Q: The target is the head-to-tail stopper from Brevibacterium.

Target sequence: MADELELFWVHKTTVRTYEGSGPFGETYAAPVDVPCFIDSTRKLVRDQTGREVVAEATIQGPVTHAAKFTPESLATINGAERTVLTVATHYSGSLGLPDHFEVTTT

Starting minibinder: LDARNFRDGDIIELDGRRYRVIEKIIEHKGRRYRMLLARPIDANGRDDIDAYKSPTLPLAVYPIQ

The predicted pose of the binder on its target:
């Protein structure tokens, strides 16, 4: 049995991966449900362009789902779609911690 | 990793990087759990805001009922 690490993912988000902009506006993939932990505590983050932004929520989940959360993707929290701001992955190696993603959203 | 003795606010080092421990009490399917996370801190002891490089680590979940 896993070392209770699957209990981290007690929540669910529905993600629509951003696919780009076209002649009719933004295009997103079909929605997919992802097990996760959602923390709605606001926090200051710096994105890859160096801009500081306030994230309204943070979503963490199994690393196998990380690729679905590109910046501009839409993740549903409490019935409202939120825009993904930043994405990070962590691979614990010898530490024995879960490999996971962390995204921040509006 | 055995995080049972960590407490909220502890400063720890993992793999050469410093973290602050965050403890959350959660309820799931009628049971309560102590969830421990480690948020990376910068050289000044503040939260590291470079989120794309330094995600918060889920450390452990322990039942408390």

A: All structures and outcomes here are computed, and none comes from measurement.

Q: Does mutating binder valine 61 to tyrosine make it less effective at binding?

A: Yes, it is predicted to be less effective. Val61 rests against the target's Leu7 and Phe8, while the tyrosine candidate has no reliable bound arrangement. The ring may be too bulky there.

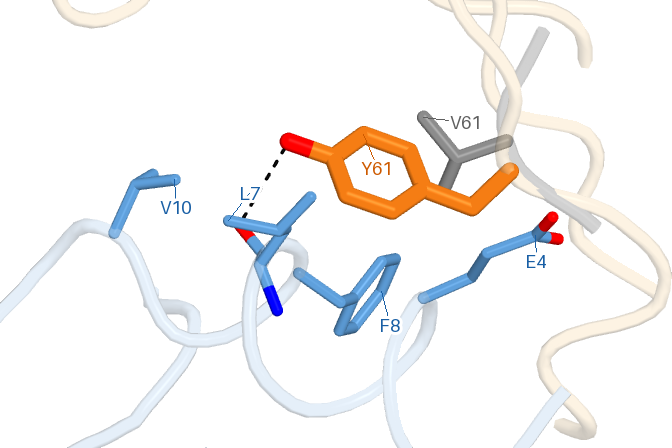
Valine 61 to tyrosine near target Leu7 and Phe8, with the old side chain gray, the new one orange and target residues blue. The close-ups each come from a single predicted structure, whose polar contacts are dashed; the text counts only contacts that most of the models share.

Q: Does threonine 56 to lysine tend to improve or spoil binding?

A: It tends to spoil predicted binding. The binder's loop residue Thr56 makes backbone hydrogen bonds to target Gln60, His100 and Glu102. With lysine, the binder's placement becomes uncertain, possibly through repulsion from target Lys43.

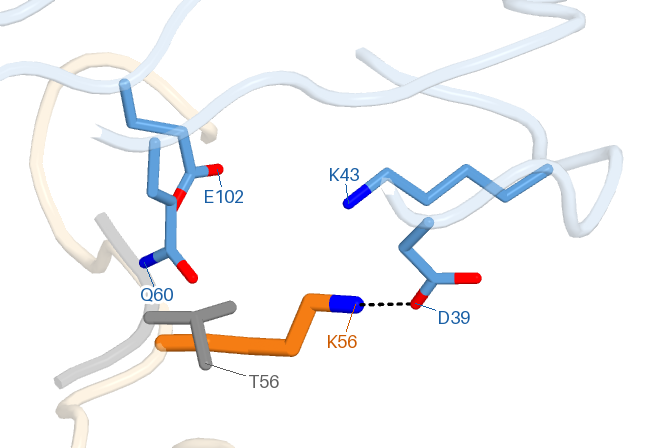
Threonine 56 to lysine, with target Lys43, Gln60 and Glu102.

Q: How does histidine 28 to glutamine alter recognition of the target?

A: Modelled recognition worsens. His28, on the binder's second strand, lies against target Val10. Glutamine may suit that nonpolar neighbor less well, but the complex is too uncertain to tell.

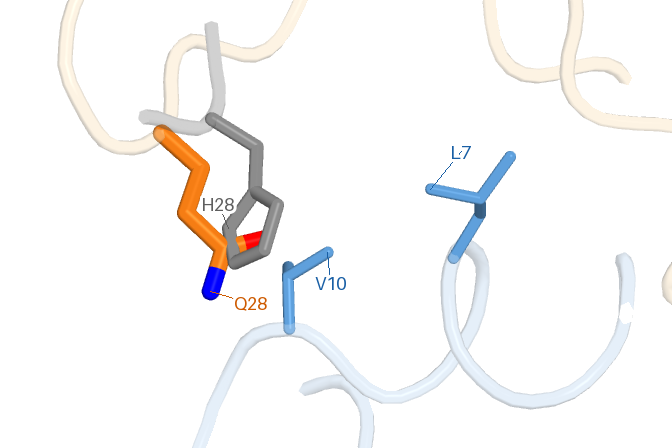
Histidine 28 to glutamine, beside target Leu7 and Val10.

Q: Is histidine 28 to valine with threonine 56 to aspartate affinity-enhancing, affinity-reducing or neutral?

A: Affinity-enhancing in the predictions, so this candidate replaces the starting design as the reference. Val28 keeps the contact with target Val10. Asp56 retains the backbone hydrogen bonds and adds a salt bridge to target Lys43, despite the nearby negative charge of Glu102. That bridge plausibly helps, though neither mutation can be credited alone.

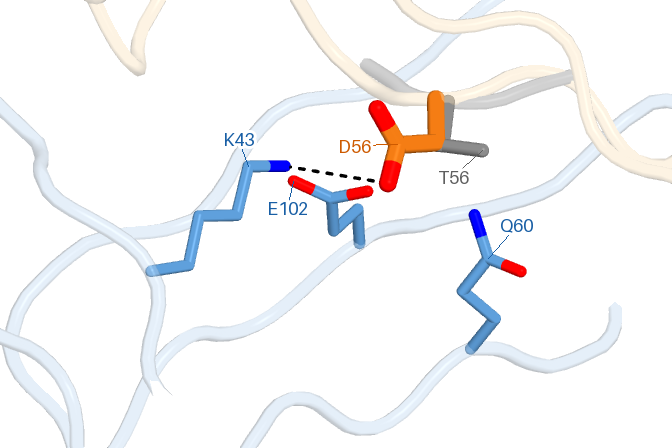
Threonine 56 to aspartate, among target Lys43, Gln60 and Glu102.

Q: Rate leucine 1 to tyrosine with isoleucine 49 to phenylalanine: helps, hurts or neutral?

A: It hurts predicted binding badly. Leu1 sits against target Leu97, which Tyr1 only grazes. Phe49 keeps isoleucine's contacts with target Leu44, Val45, Arg46 and Glu52, including the backbone hydrogen bond to Arg46. These small contact changes do not explain so large a drop.

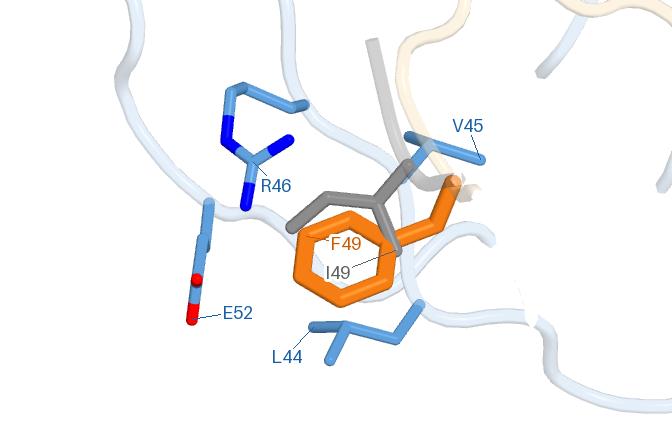
Isoleucine 49 to phenylalanine, with target Leu44, Val45, Arg46 and Glu52.

Q: Does proline 58 to aspartate with valine 61 to isoleucine render the binder less effective?

A: Yes, far less by prediction, with no dependable placement on the target. In the reference, Pro58 nestles against target Phe8, Pro98 and His100, and binder Val61 also meets Phe8. A charge in this largely nonpolar patch may be costly, but the two effects are not separated.

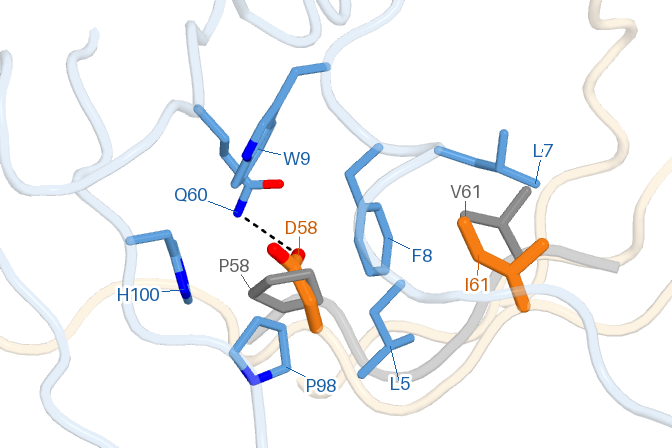
Proline 58 to aspartate and valine 61 to isoleucine, near target Leu7, Phe8, Pro98 and His100.

Q: Would arginine 39 to methionine improve or spoil binding?

A: It is expected to spoil it. Binder Arg39 touches target Lys43 despite their like charges, whereas Met39 makes no consistent target contact. The lost packing may outweigh any relief from repulsion.

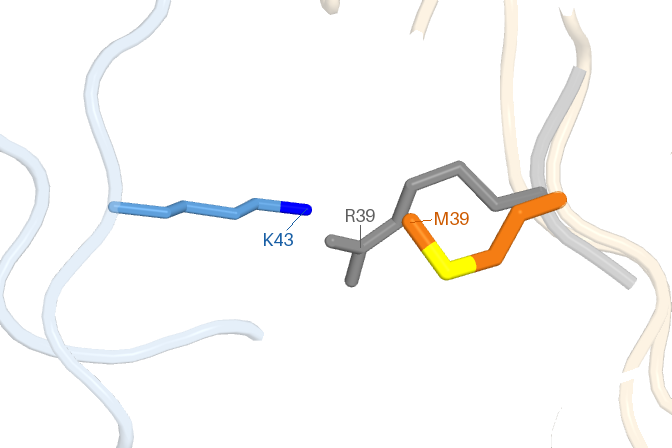
Arginine 39 to methionine, beside target Lys43.

Q: What does lysine 24 to arginine do to recognition?

A: Predicted recognition improves, and this becomes the reference. Arg24 preserves lysine's packing and salt bridge with target Asp39 and also reaches Phe37 and Thr41. Its broad guanidinium group probably covers more surface while supplying the same charge.

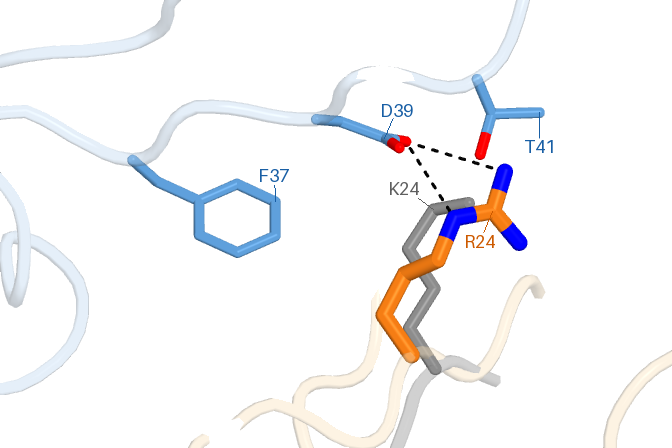
Lysine 24 to arginine, with target Phe37, Asp39 and Thr41.

Q: Classify binder leucine 37 to glutamine: does it enhance affinity, reduce it or neither?

A: It sharply reduces computed affinity. Leu37, on the third strand, contacts the target's Phe8 and Phe37. Glutamine keeps the first, loses the second and hydrogen-bonds to target Gln60, while binder Arg24 loses some packing. In this setting, the polar bond seems a poor trade for hydrophobic contact.

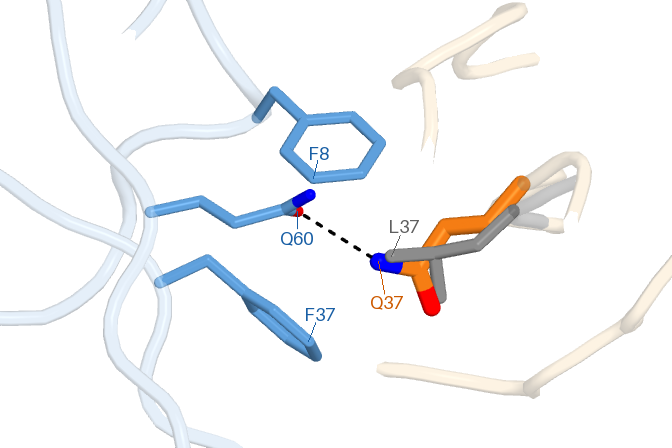
Leucine 37 to glutamine, with target Phe8, Phe37 and Gln60.

Q: Together, do arginine 24 to proline, alanine 51 to glutamate, aspartate 56 to alanine and leucine 59 to tyrosine help or hurt?

A: They hurt greatly in the prediction, which yields no trustworthy complex. The side chains that form salt bridges to target Asp39 and Lys43 are gone, and proline can disrupt a strand. Binder Ala51's fit against target Val45 and Thr86 may suffer too, as may Leu59's against target Leu97. No single cause can be assigned.

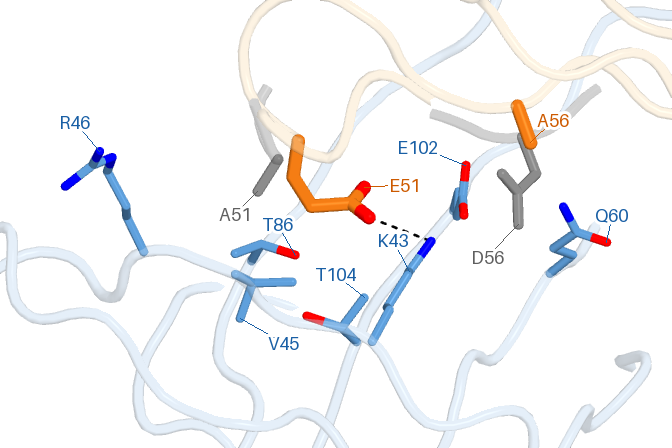
Alanine 51 to glutamate and aspartate 56 to alanine, near target Lys43, Val45, Thr86 and Glu102.

Q: Is the binder less effective after isoleucine 26 to leucine?

A: Yes, as modelled. Both residues touch target Phe37, but binder Pro58 loses contact with target Pro98. Isoleucine's beta-branched shape may suit the strand better, although the local contacts offer no explanation.

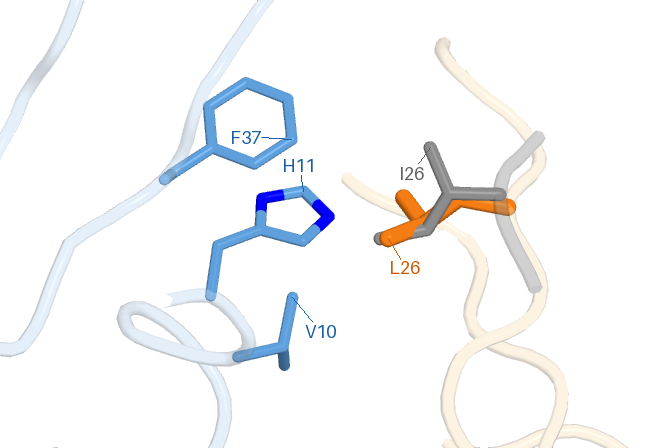
Isoleucine 26 to leucine, with target Val10, His11 and Phe37.

Q: Is arginine 24 to phenylalanine likely to improve binding or spoil it?

A: It spoils predicted binding severely. The ring still meets target Phe37 and Asp39 but gives up Thr41 and the salt bridge. Binder Arg39 pairs with Asp39 instead, apparently without compensating, which suggests that the charge matters at position 24 itself.

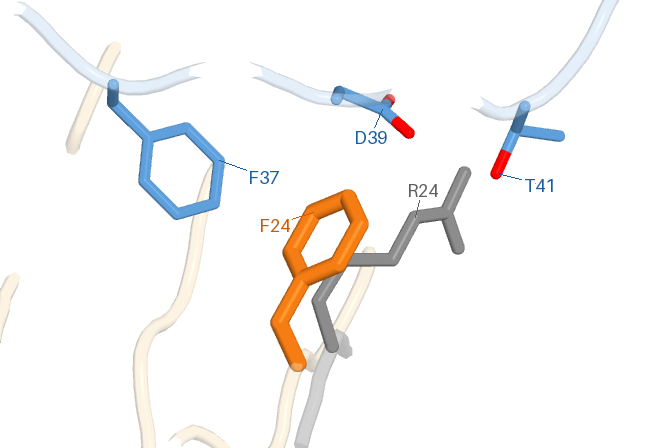
Arginine 24 to phenylalanine, with target Phe37, Asp39 and Thr41.

Q: How does recognition respond to arginine 24 to tryptophan, isoleucine 26 to glutamine, proline 55 to valine and proline 58 to phenylalanine?

A: Computed recognition is much worse. Trp24 cannot form the salt bridge to target Asp39, and Gln26 shifts from target Phe37 to Val10. Val55 adds target Ala88 and His90, while Phe58 gains target Leu5 and Gln60 but loses Pro98. New contacts evidently need not mean a better fit, though the blame cannot be divided.

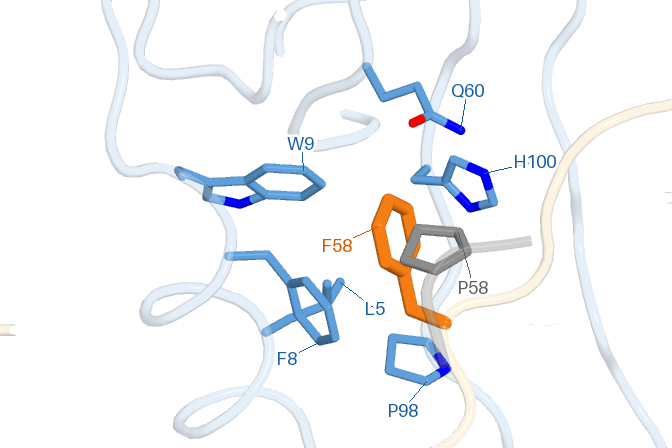
Proline 58 to phenylalanine, among target Leu5, Phe8, Trp9, Gln60, Pro98 and His100.

Q: How would you classify isoleucine 26 to valine, arginine 39 to lysine, proline 55 to phenylalanine and aspartate 56 to serine together?

A: As strongly reducing predicted affinity. In the reference, these positions touch the target around Phe37, Lys43 and Glu102, but this candidate cannot be placed with confidence. Losing Asp56's salt bridge is one possible cause among several.

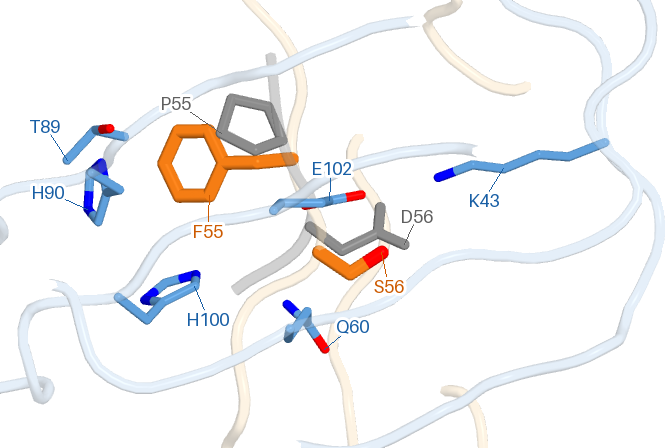
Aspartate 56 to serine and proline 55 to phenylalanine, near target Lys43, His90 and Glu102.

Q: Rate isoleucine 26 to valine, leucine 37 to glutamine, alanine 60 to valine and valine 61 to isoleucine: helps, hurts or neutral?

A: The combination helps predicted binding and becomes the reference. Val26 keeps target Phe37 and adds His11. Ile61 keeps target Leu7 and Phe8 and adds Val10 and Phe37. Val60, like alanine, hardly reaches the target. Gln37 exchanges leucine's packing for a hydrogen bond to target Gln60. That mutation is harmful alone, so Ile61 may be replacing the lost hydrophobic contact, but no candidate isolates this.

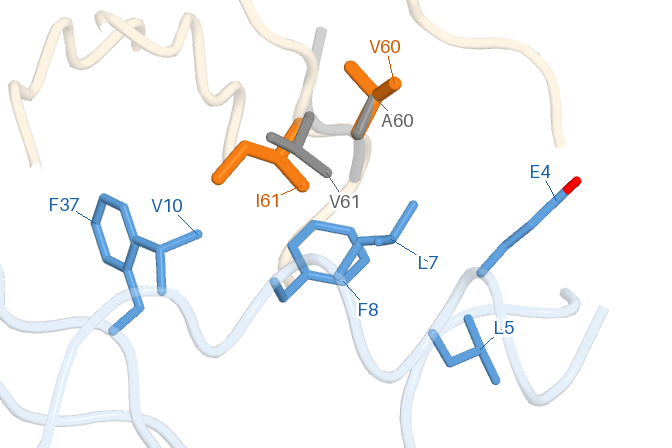
Valine 61 to isoleucine and alanine 60 to valine, with target Leu7, Phe8, Val10 and Phe37.

Q: Does tyrosine 52 to proline make the binder less effective?

A: Yes, it is predicted to be much less effective, with no convincing bound position. Tyr52 lies against target Asp47 and Gln48. Proline removes the aromatic ring and may distort the loop where binder Ile49 and Ala51 hydrogen-bond to the backbone of target Arg46.

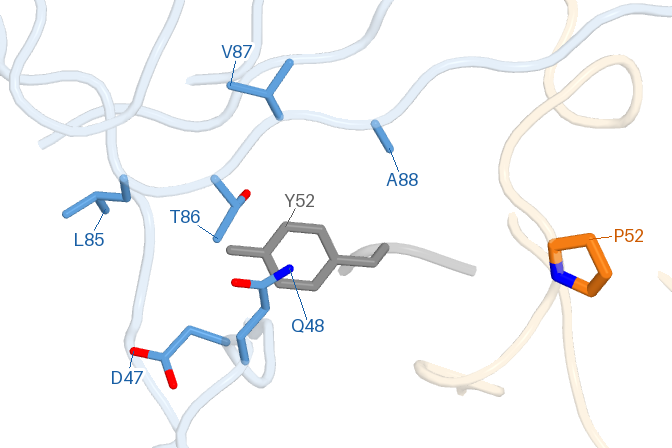
Tyrosine 52 to proline, laid onto the reference's pose near target Asp47 and Gln48.

Q: Which design is best overall?

A: The current reference, carrying Arg24, Val26, Val28, Gln37, Asp56, Val60 and Ile61. It is predicted to bind far better than the start, with a confidently modelled interface.

Its sequence: LDARNFRDGDIIELDGRRYRVIERIVEVKGRRYRMLQARPIDANGRDDIDAYKSPDLPLVIYPIQ

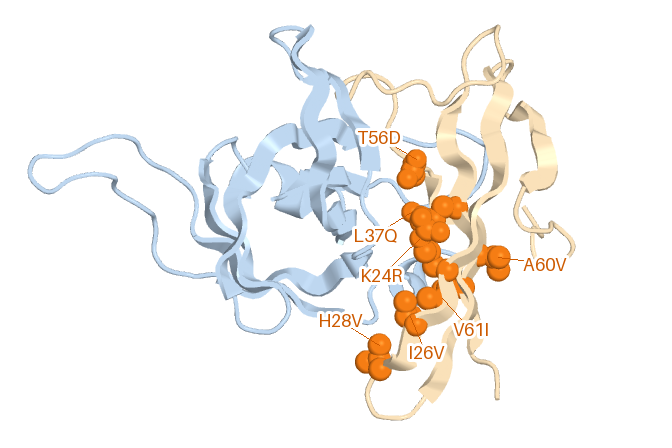
The whole final complex, with the target pale blue, the binder pale orange and side chains that differ from the start as orange spheres.

Q: What does this target want from a binder?

A: The predictions favor nonpolar side chains of modest size over the target's Leu7, Phe8, Val10 and Phe37, supplied by binder Val26, Val28, Met35, Pro58 and Ile61. They also favor complementary charges, with Arg24 facing target Asp39 and Asp56 facing target Lys43, and they favor keeping binder Arg39. The best design retains Ile49, Ala51 and Tyr52 along target Leu44 to Gln48, and Leu1, Leu57 and Leu59 around target Leu97.

In the binder, they disfavor phenylalanine at 24, leucine at 26, glutamine at 28, proline at 52, lysine at 56 and tyrosine at 61. Gln37 is favored only as part of a combination that adds hydrophobic packing nearby.